User: The target is a DUF6879 domain-containing protein from Nocardia, possibly just one domain of it: MEHLTFDNLADAFRTHRRAFHLEVRDDYSGVPGESDRVRRFLAGESQDPAASATWHALMREAVGAGCAVQRVRVITEPHGDYARFSVGTTAANLEAGEDIRWLPRQGAPSDLPEDDWWLFDDALAAFTVFNPDGSVQPGWAATSDPAITAHLALTRDMLWSKAIPHTEYAK

The starting binder is a nanobody, numbered sequentially rather than by an antibody scheme: QVQLQESGGGLVQAGGSLRLSCVASGRRGESMPRVWFRQAPGKERKFVAAILRELTKYAESVKGRFTISRDNAKNTVHLQMNSLKPEDTAVYYCHSFSFKKMQHYWGKGTQVTVSS

Folding the sequences together gives this model.
């Protein structure tokens, strides 16, 4: 697999018409800056807009240029603290143009990857690599191998059809 | 462990039809994708068609001519190939992938030869 930097991933949004992300973990507080976001949410404090500014700017650019940005987030019920935070703060992502859906874990296929991944169109897959302690390795492991991307494209379409739009899930 | 076995290849004249089969042995649920690839001599292996549950996907070069289907009772996937062209000549491989194991499963391939 090839390594992608953030700039390489950002360019993928500019050169593709659909970007799909599967998120399979219940807790991302090990990602830099995420634990402070969770703490603020649980304390009833406002989120710092600067914490997500770069990501939301990229999303507005990509969506404004015609890239459909979609996520399925696998989630365990009943919700723990991170899950409550995740659901409770997703509206900002929708405002930036992302289309986010939730999949309760009991309804998810048992043979999902253990890593999160992006699929750009049917052509480029990029995997997020997590350390055992929940932190993330920098960048993404990427491939254009049709043996992998064909499976991901079918998996994406199946998950997207089963997942619940955020506005319905969060009611 | 999963094993895949292709059958149904052969020699056919252009315009003819063939039906390939891919039988999976071992523990495989119908929820796992099955994909057909083909490889002409000296060329890269190329995607042909895929099926997962009721969802199908085709390479542009075969749309309207090839149909992928499955028989869940026999754990078998079929590729119906109609209006065959010399350009379809290749070894056809059945493939599946386990994300849990990060493991590829390939059949041994079946030769399809389309004479002009």
């Amino acid at each position: 697999m090839e390594h992608l930097t953030f700039d390489n991933l950002a360019d993928a949004f500019r050169t593709h018409r659909r970007a799909f992300h599967l998120e399979v973990r219940d807790d991302y507080s090990g990602v830099p800056g995420e634990s402070d976001r969770v703490r603020r949410f649980l304390a009833g404090e406002s989120q710092d807009p600067a914490a997500s500014a770069t990501w939301h700017a990229l999303m507005r650019e990509a969506v404004g240029a015609g890239c459909a940005v979609q996520r399925v987030r696998v989630i365990t019920e009943p919700h723990g603290d991170y899950a409550r935070f995740s659901v409770g703060t997703t509206a900002a992502n929708l405002e930036a143009g992302e289309d986010i859906r939730w999949l309760p874990r009991q309804g998810a296929p048992s043979d999902l990857p253990e890593d999160d991944w992006w699929l750009f169109d049917d052509a480029l897959a990029a995997f997020t690599v997590f350390n055992p302690d929940g932190s993330v390795q920098p960048g993404w492991a990427a491939t254009s191998d049709p043996a992998i991307t064909a499976h991901l494209a079918l998996t994406r379409d199946m998950l997207w059809s089963k997942a619940i739009p955020h506005t319905e899930y969060a009611k | 462990q999963v094993q895949l076995q292709e059958s149904g290849g052969g020699l056919v004249q252009a315009g003819g039809s063939l039906r390939l089969s891919c039988v999976a042995s071992g523990r495989r649920g119908e929820s796992m994708p099955r994909v057909w690839f083909r490889q002409a001599p000296g060329k890269e292996r190329k995607f042909v068609a895929a099926i997962l549950r009721e969802l199908t996907k085709y390479a542009e070069s075969v749309k309207g001519r090839f149909t992928i289907s499955r028989d869940n009772a026999k754990n078998t996937v079929h590729l119906q190939m109609n209006s065959l062209k010399p350009e379809d000549t290749a070894v056809y491989y059945c493939h599946s992938f386990s994300f849990k194991k990060m493991q590829h499963y390939w059949g041994k391939g079946t030769q399809v030869t389309v004479s002009s």

Where do they meet?

Reply: Mainly along the target's helical stretch from P146 to K162, and at loop residues including D111, P113 and D122. The binder uses all three CDRs and part of its framework. All structures and binding effects here are computed estimates, untested by experiment. Each mutant is compared with the template, the best design so far.

User: What does E30N do? The binder's E30, in CDR1, has no steady target contact.

Reply: The mutant is inferior by the score, and its docking is uncertain. With no interaction there to lose, the contacts don't explain why.

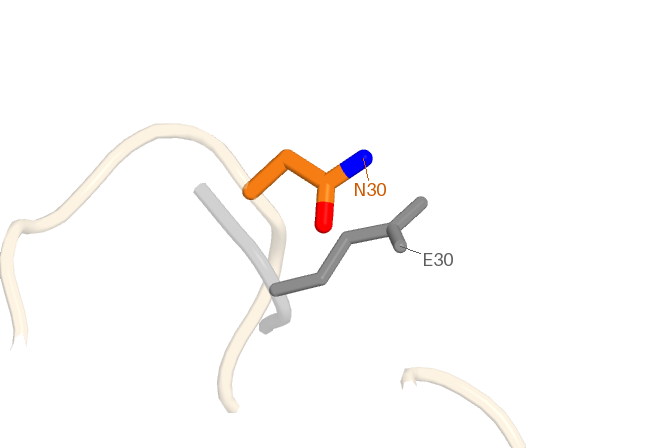
E30N, with no target residue near enough to draw; close-ups show old side chains gray, new ones orange and target residues blue. The close-ups each come from a single predicted structure, whose polar contacts are dashed; some don't hold up in repeat predictions, and the text doesn't count them.

User: And F97L with F99I, in CDR3? Both rings touch the target's H151, and F99 also meets P113 and L152.

Reply: This pair is superior by the score and becomes the template. L97 touches I148 and H151 and hydrogen-bonds to H151 through backbone, while I99 keeps P113 and L152. The binder's K100 trades a hydrogen bond to the S110 backbone for contact with E114, and its M102 reaches F127 and I148. Smaller aliphatic side chains may let the loop settle closer, though neither change can be credited alone.

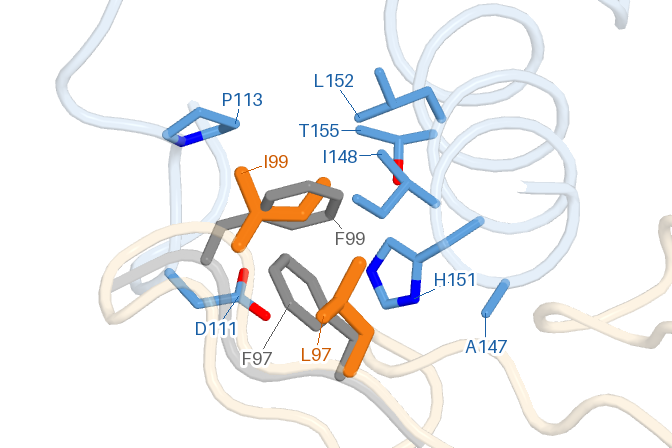
F97L and F99I beside target residues including P113, I148, H151 and L152.

User: What about E30N together with R34Y? Neither CDR1 residue touches the target consistently.

Reply: By the score, that is inferior. N30 stays unengaged, Y34 only grazes the target's H151, and the binder's W106 loses A147. The new ring seems to offer little in return.

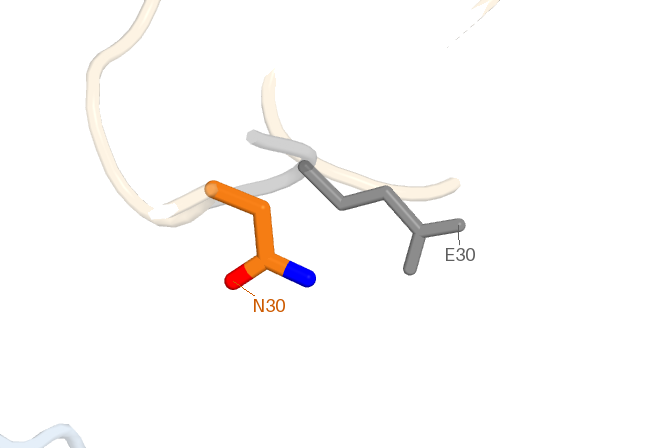
E30N, with no target residue close enough to show.

User: Suppose we combine P33L in CDR1 with L52Q in CDR2. P33 rests on the target's H151 and L154, and L52 on L154 and M158.

Reply: The result is far inferior by the score, with no reliable binding arrangement predicted. Leucine may crowd position 33, or polar glutamine may suit the hydrophobic patch poorly.

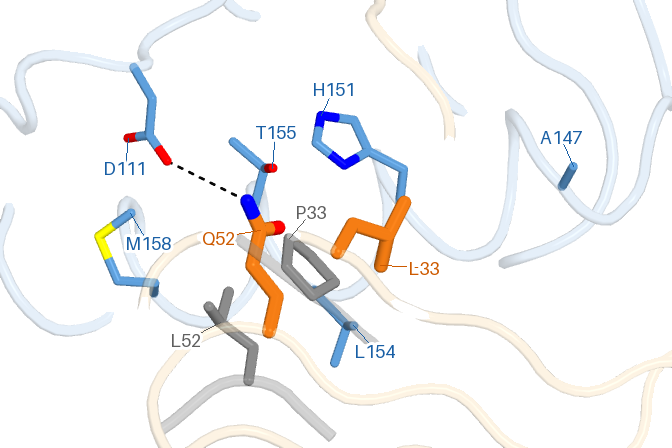
P33L and L52Q near target residues including H151, L154 and M158.

User: How do S31R and V35I fare in CDR1? S31 has no lasting contact, and V35 just brushes the target's A150.

Reply: They are inferior by the score. R31 skims S110 and D111, and I35 lies against A150 and H151, but the binder's M102 loses I148, and its H104 and W106 lose A147. Added bulk may push CDR3 and the adjoining framework off the helix.

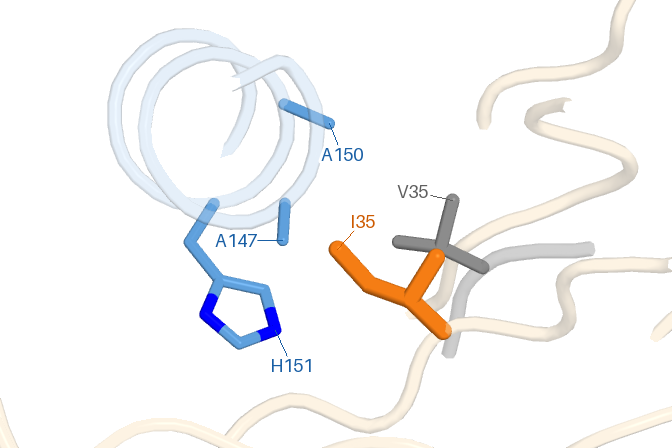
V35I with the target's A147, A150 and H151.

User: And I51T with H95A? I51, in CDR2, lightly touches the target's L154, while H95, in CDR3, sits against A147.

Reply: The score rates this mutant far inferior, and its position on the target is uncertain. Alanine could leave a gap over A147, or threonine could unsettle CDR2.

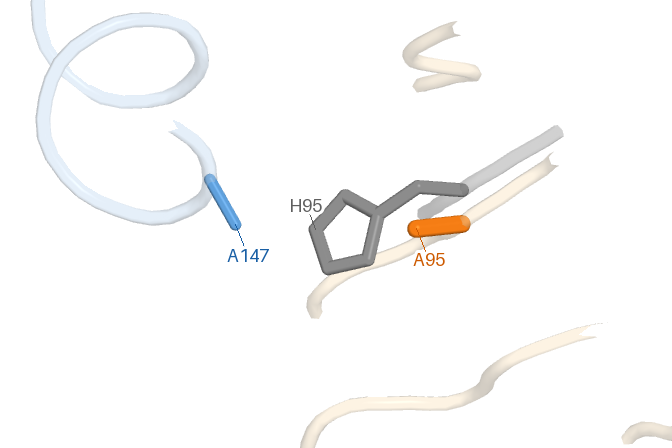
H95A next to the target's A147.

User: What happens with P33E, replacing the proline that lies against the target's H151 and L154?

Reply: It is inferior by the score. E33 touches and hydrogen-bonds to H151 but leaves L154, while the binder's M102 loses I148 and its H104 loses A147. Glutamate's length or charge may cost more than the bond returns.

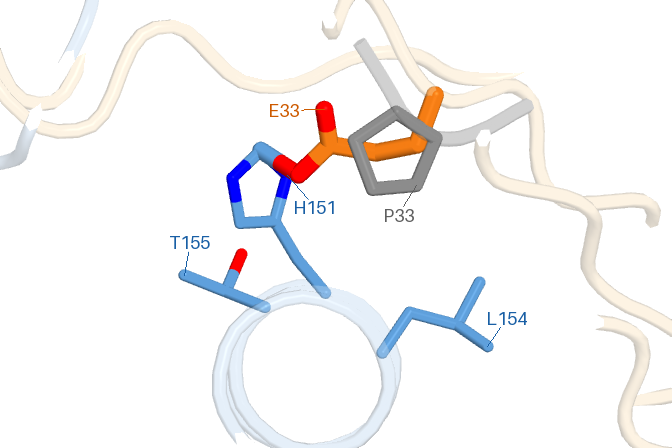
P33E with the target's H151, L154 and T155.

User: And H104Q? That CDR3 histidine covers the target's A147 and I148.

Reply: The glutamine version is inferior by the score. It makes only glancing contact with D145, A147 and I148, and the binder's L97 loses I148. A flat ring probably covers this surface better than a flexible amide.

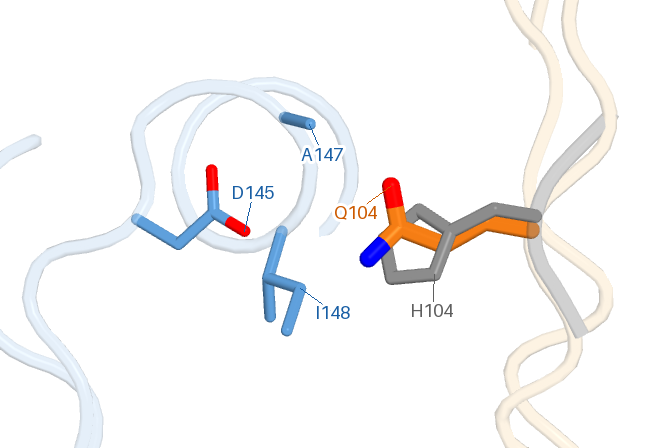
H104Q with the target's D145, A147 and I148.

User: What about L97V and I99L? L97 touches the target's I148 and H151, with the backbone hydrogen bond, and I99 touches P113 and L152.

Reply: Together they are inferior by the score. V97 keeps only its packing against H151, L99 keeps only L152, and the binder's H104 and W106 lose A147. Reach and branching appear to matter, since both replacements are still hydrophobic.

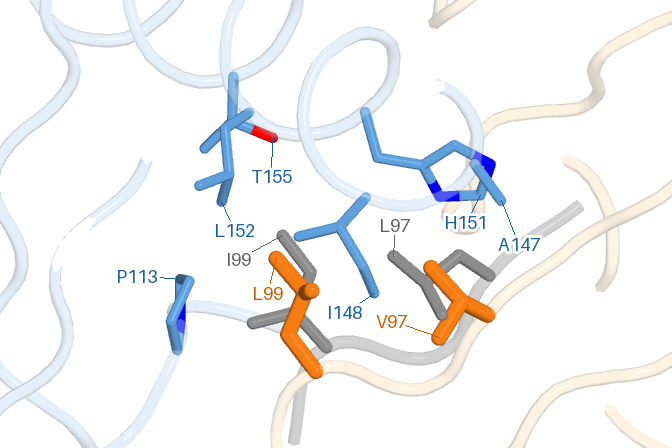
L97V and I99L among target residues including P113, I148, H151 and L152.

User: What does K100G do? This CDR3 lysine lies against the target's E114 and forms a salt bridge with it.

Reply: By the score, it is far inferior. Glycine scarcely reaches E114 and D115. Losing the charge pair on this acidic loop is the likely cause, perhaps along with extra backbone flexibility.

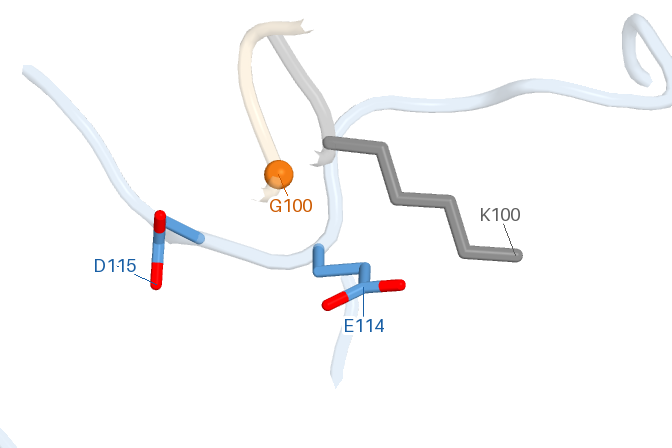
K100G by the target's E114 and D115.

User: And K100E with H104I? The old residues pair with the target's E114 and cover A147 and I148, respectively.

Reply: That mutant is far inferior by the score and has no dependable modelled pose. Repulsion between E100 and the target's E114 is plausible, but H104I may contribute too.

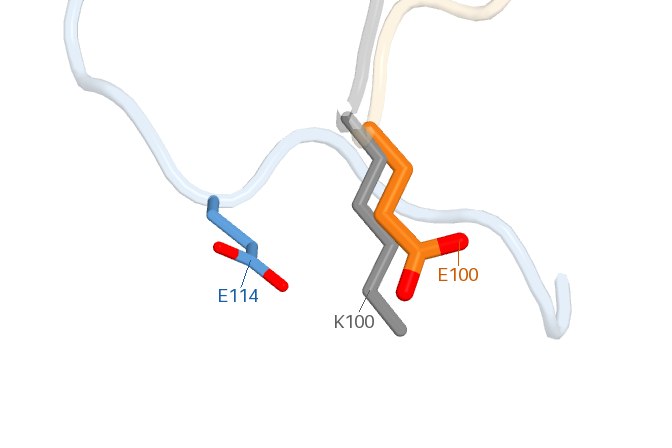
K100E near the target's E114.

User: How does P33S compare? The template's proline contacts the target's H151 and L154.

Reply: Serine is far superior by the score, so this becomes the template, with L97 and I99 retained. S33 hydrogen-bonds to H151, and the binder's V35 now sits firmly against A150. Glutamate also bonded to H151, so the advantage probably lies in doing so with a small, neutral side chain.

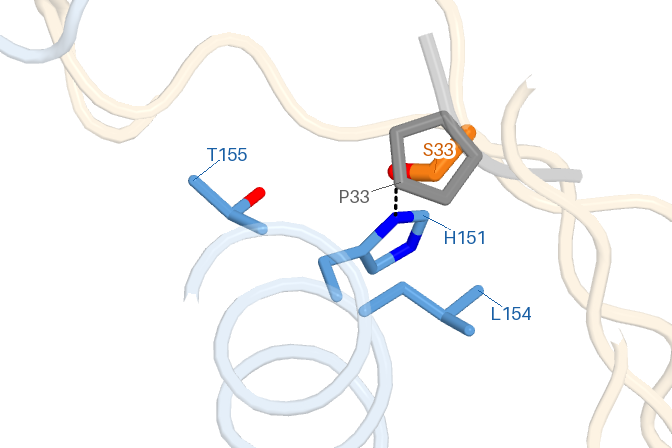
P33S with the target's H151, L154 and T155.

User: What about L55W in CDR2, where leucine touches the target's D157 and M158?

Reply: The two are about level by the score, and the template stays. Tryptophan meets the same residues, which suggests room for bulk but little to gain from it.

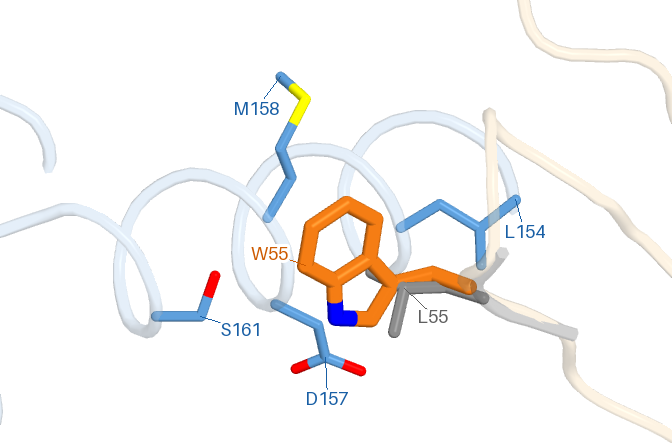
L55W with the target's L154, D157, M158 and S161.

User: And M32Q with H95L? M32, in CDR1, grazes the target's D111. H95 touches A147 and, in this template, hydrogen-bonds to H151.

Reply: The score makes this pair far inferior. Q32 has no steady partner, and L95 keeps A147 without the hydrogen bond. The binder's S33 and K57 gain packing on H151 and D122, but its V35 loses A150 and H151, and its A50 loses L154. The missing histidine may let the interface shift, though M32Q could share the blame.

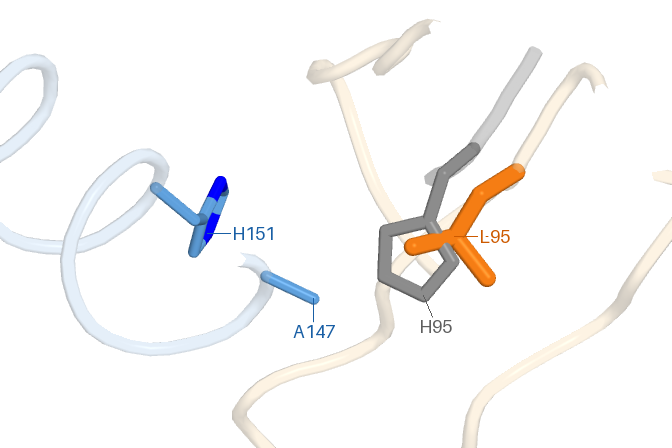
H95L with the target's A147 and H151.

User: What does R53G do? This CDR2 arginine touches the target's M158 and sits near the likewise positive K162.

Reply: It is roughly equivalent by the score and is not carried forward. G53 has no steady contact, while the binder's K100 gains D111. Relief from repulsion may offset the lost packing.

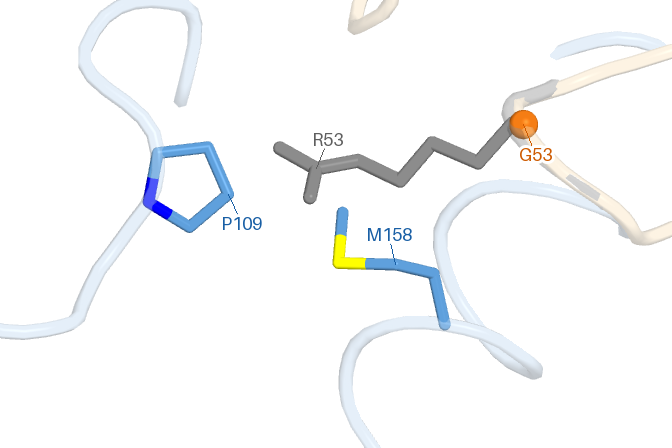
R53G with the target's P109 and M158.

User: Which design is best overall?

Reply: The one carrying P33S, F97L and F99I. It is far superior to the start by the score, and its predicted interface is confident: QVQLQESGGGLVQAGGSLRLSCVASGRRGESMSRVWFRQAPGKERKFVAAILRELTKYAESVKGRFTISRDNAKNTVHLQMNSLKPEDTAVYYCHSLSIKKMQHYWGKGTQVTVSS

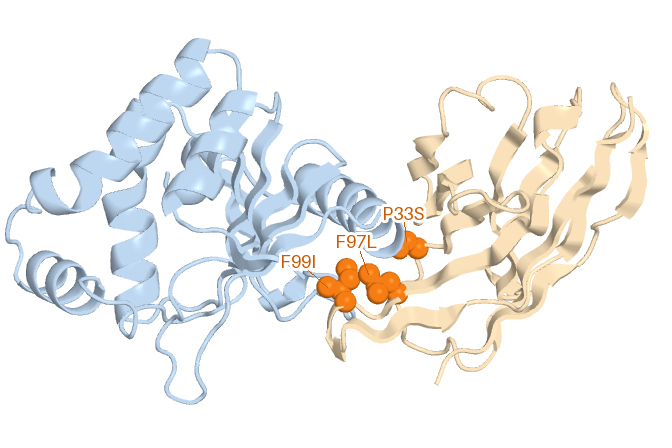
The final complex, with the target pale blue, the binder pale orange and side chains that differ from the start as orange spheres.

User: So what does this target want from a binder?

Reply: The predictions favor a close fit around the target's H151, with hydrogen bonds from a small serine at binder position 33 and histidine at 95. They favor leucine at 97 and isoleucine at 99, as a pair, against I148, H151, P113 and L152. Position 100 is best served by lysine facing E114, and 104 by histidine over A147 and I148.

The binder's V35, F37, F47, M102 and W106 add hydrophobic contact around the start of the helix. Further along, its A50 and L52 cover L154, and its K57 pairs with D122 and D157, though none of these is tested alone. Positions 53 and 55 tolerate the replacements tried.

The predictions argue against removing the lysine at 100, putting glutamate at 33 or glutamine at 104, and, less certainly, replacing H95 or enlarging CDR1 side chains. A new contact seems of little value if it loosens the hold on the target's A147 and I148.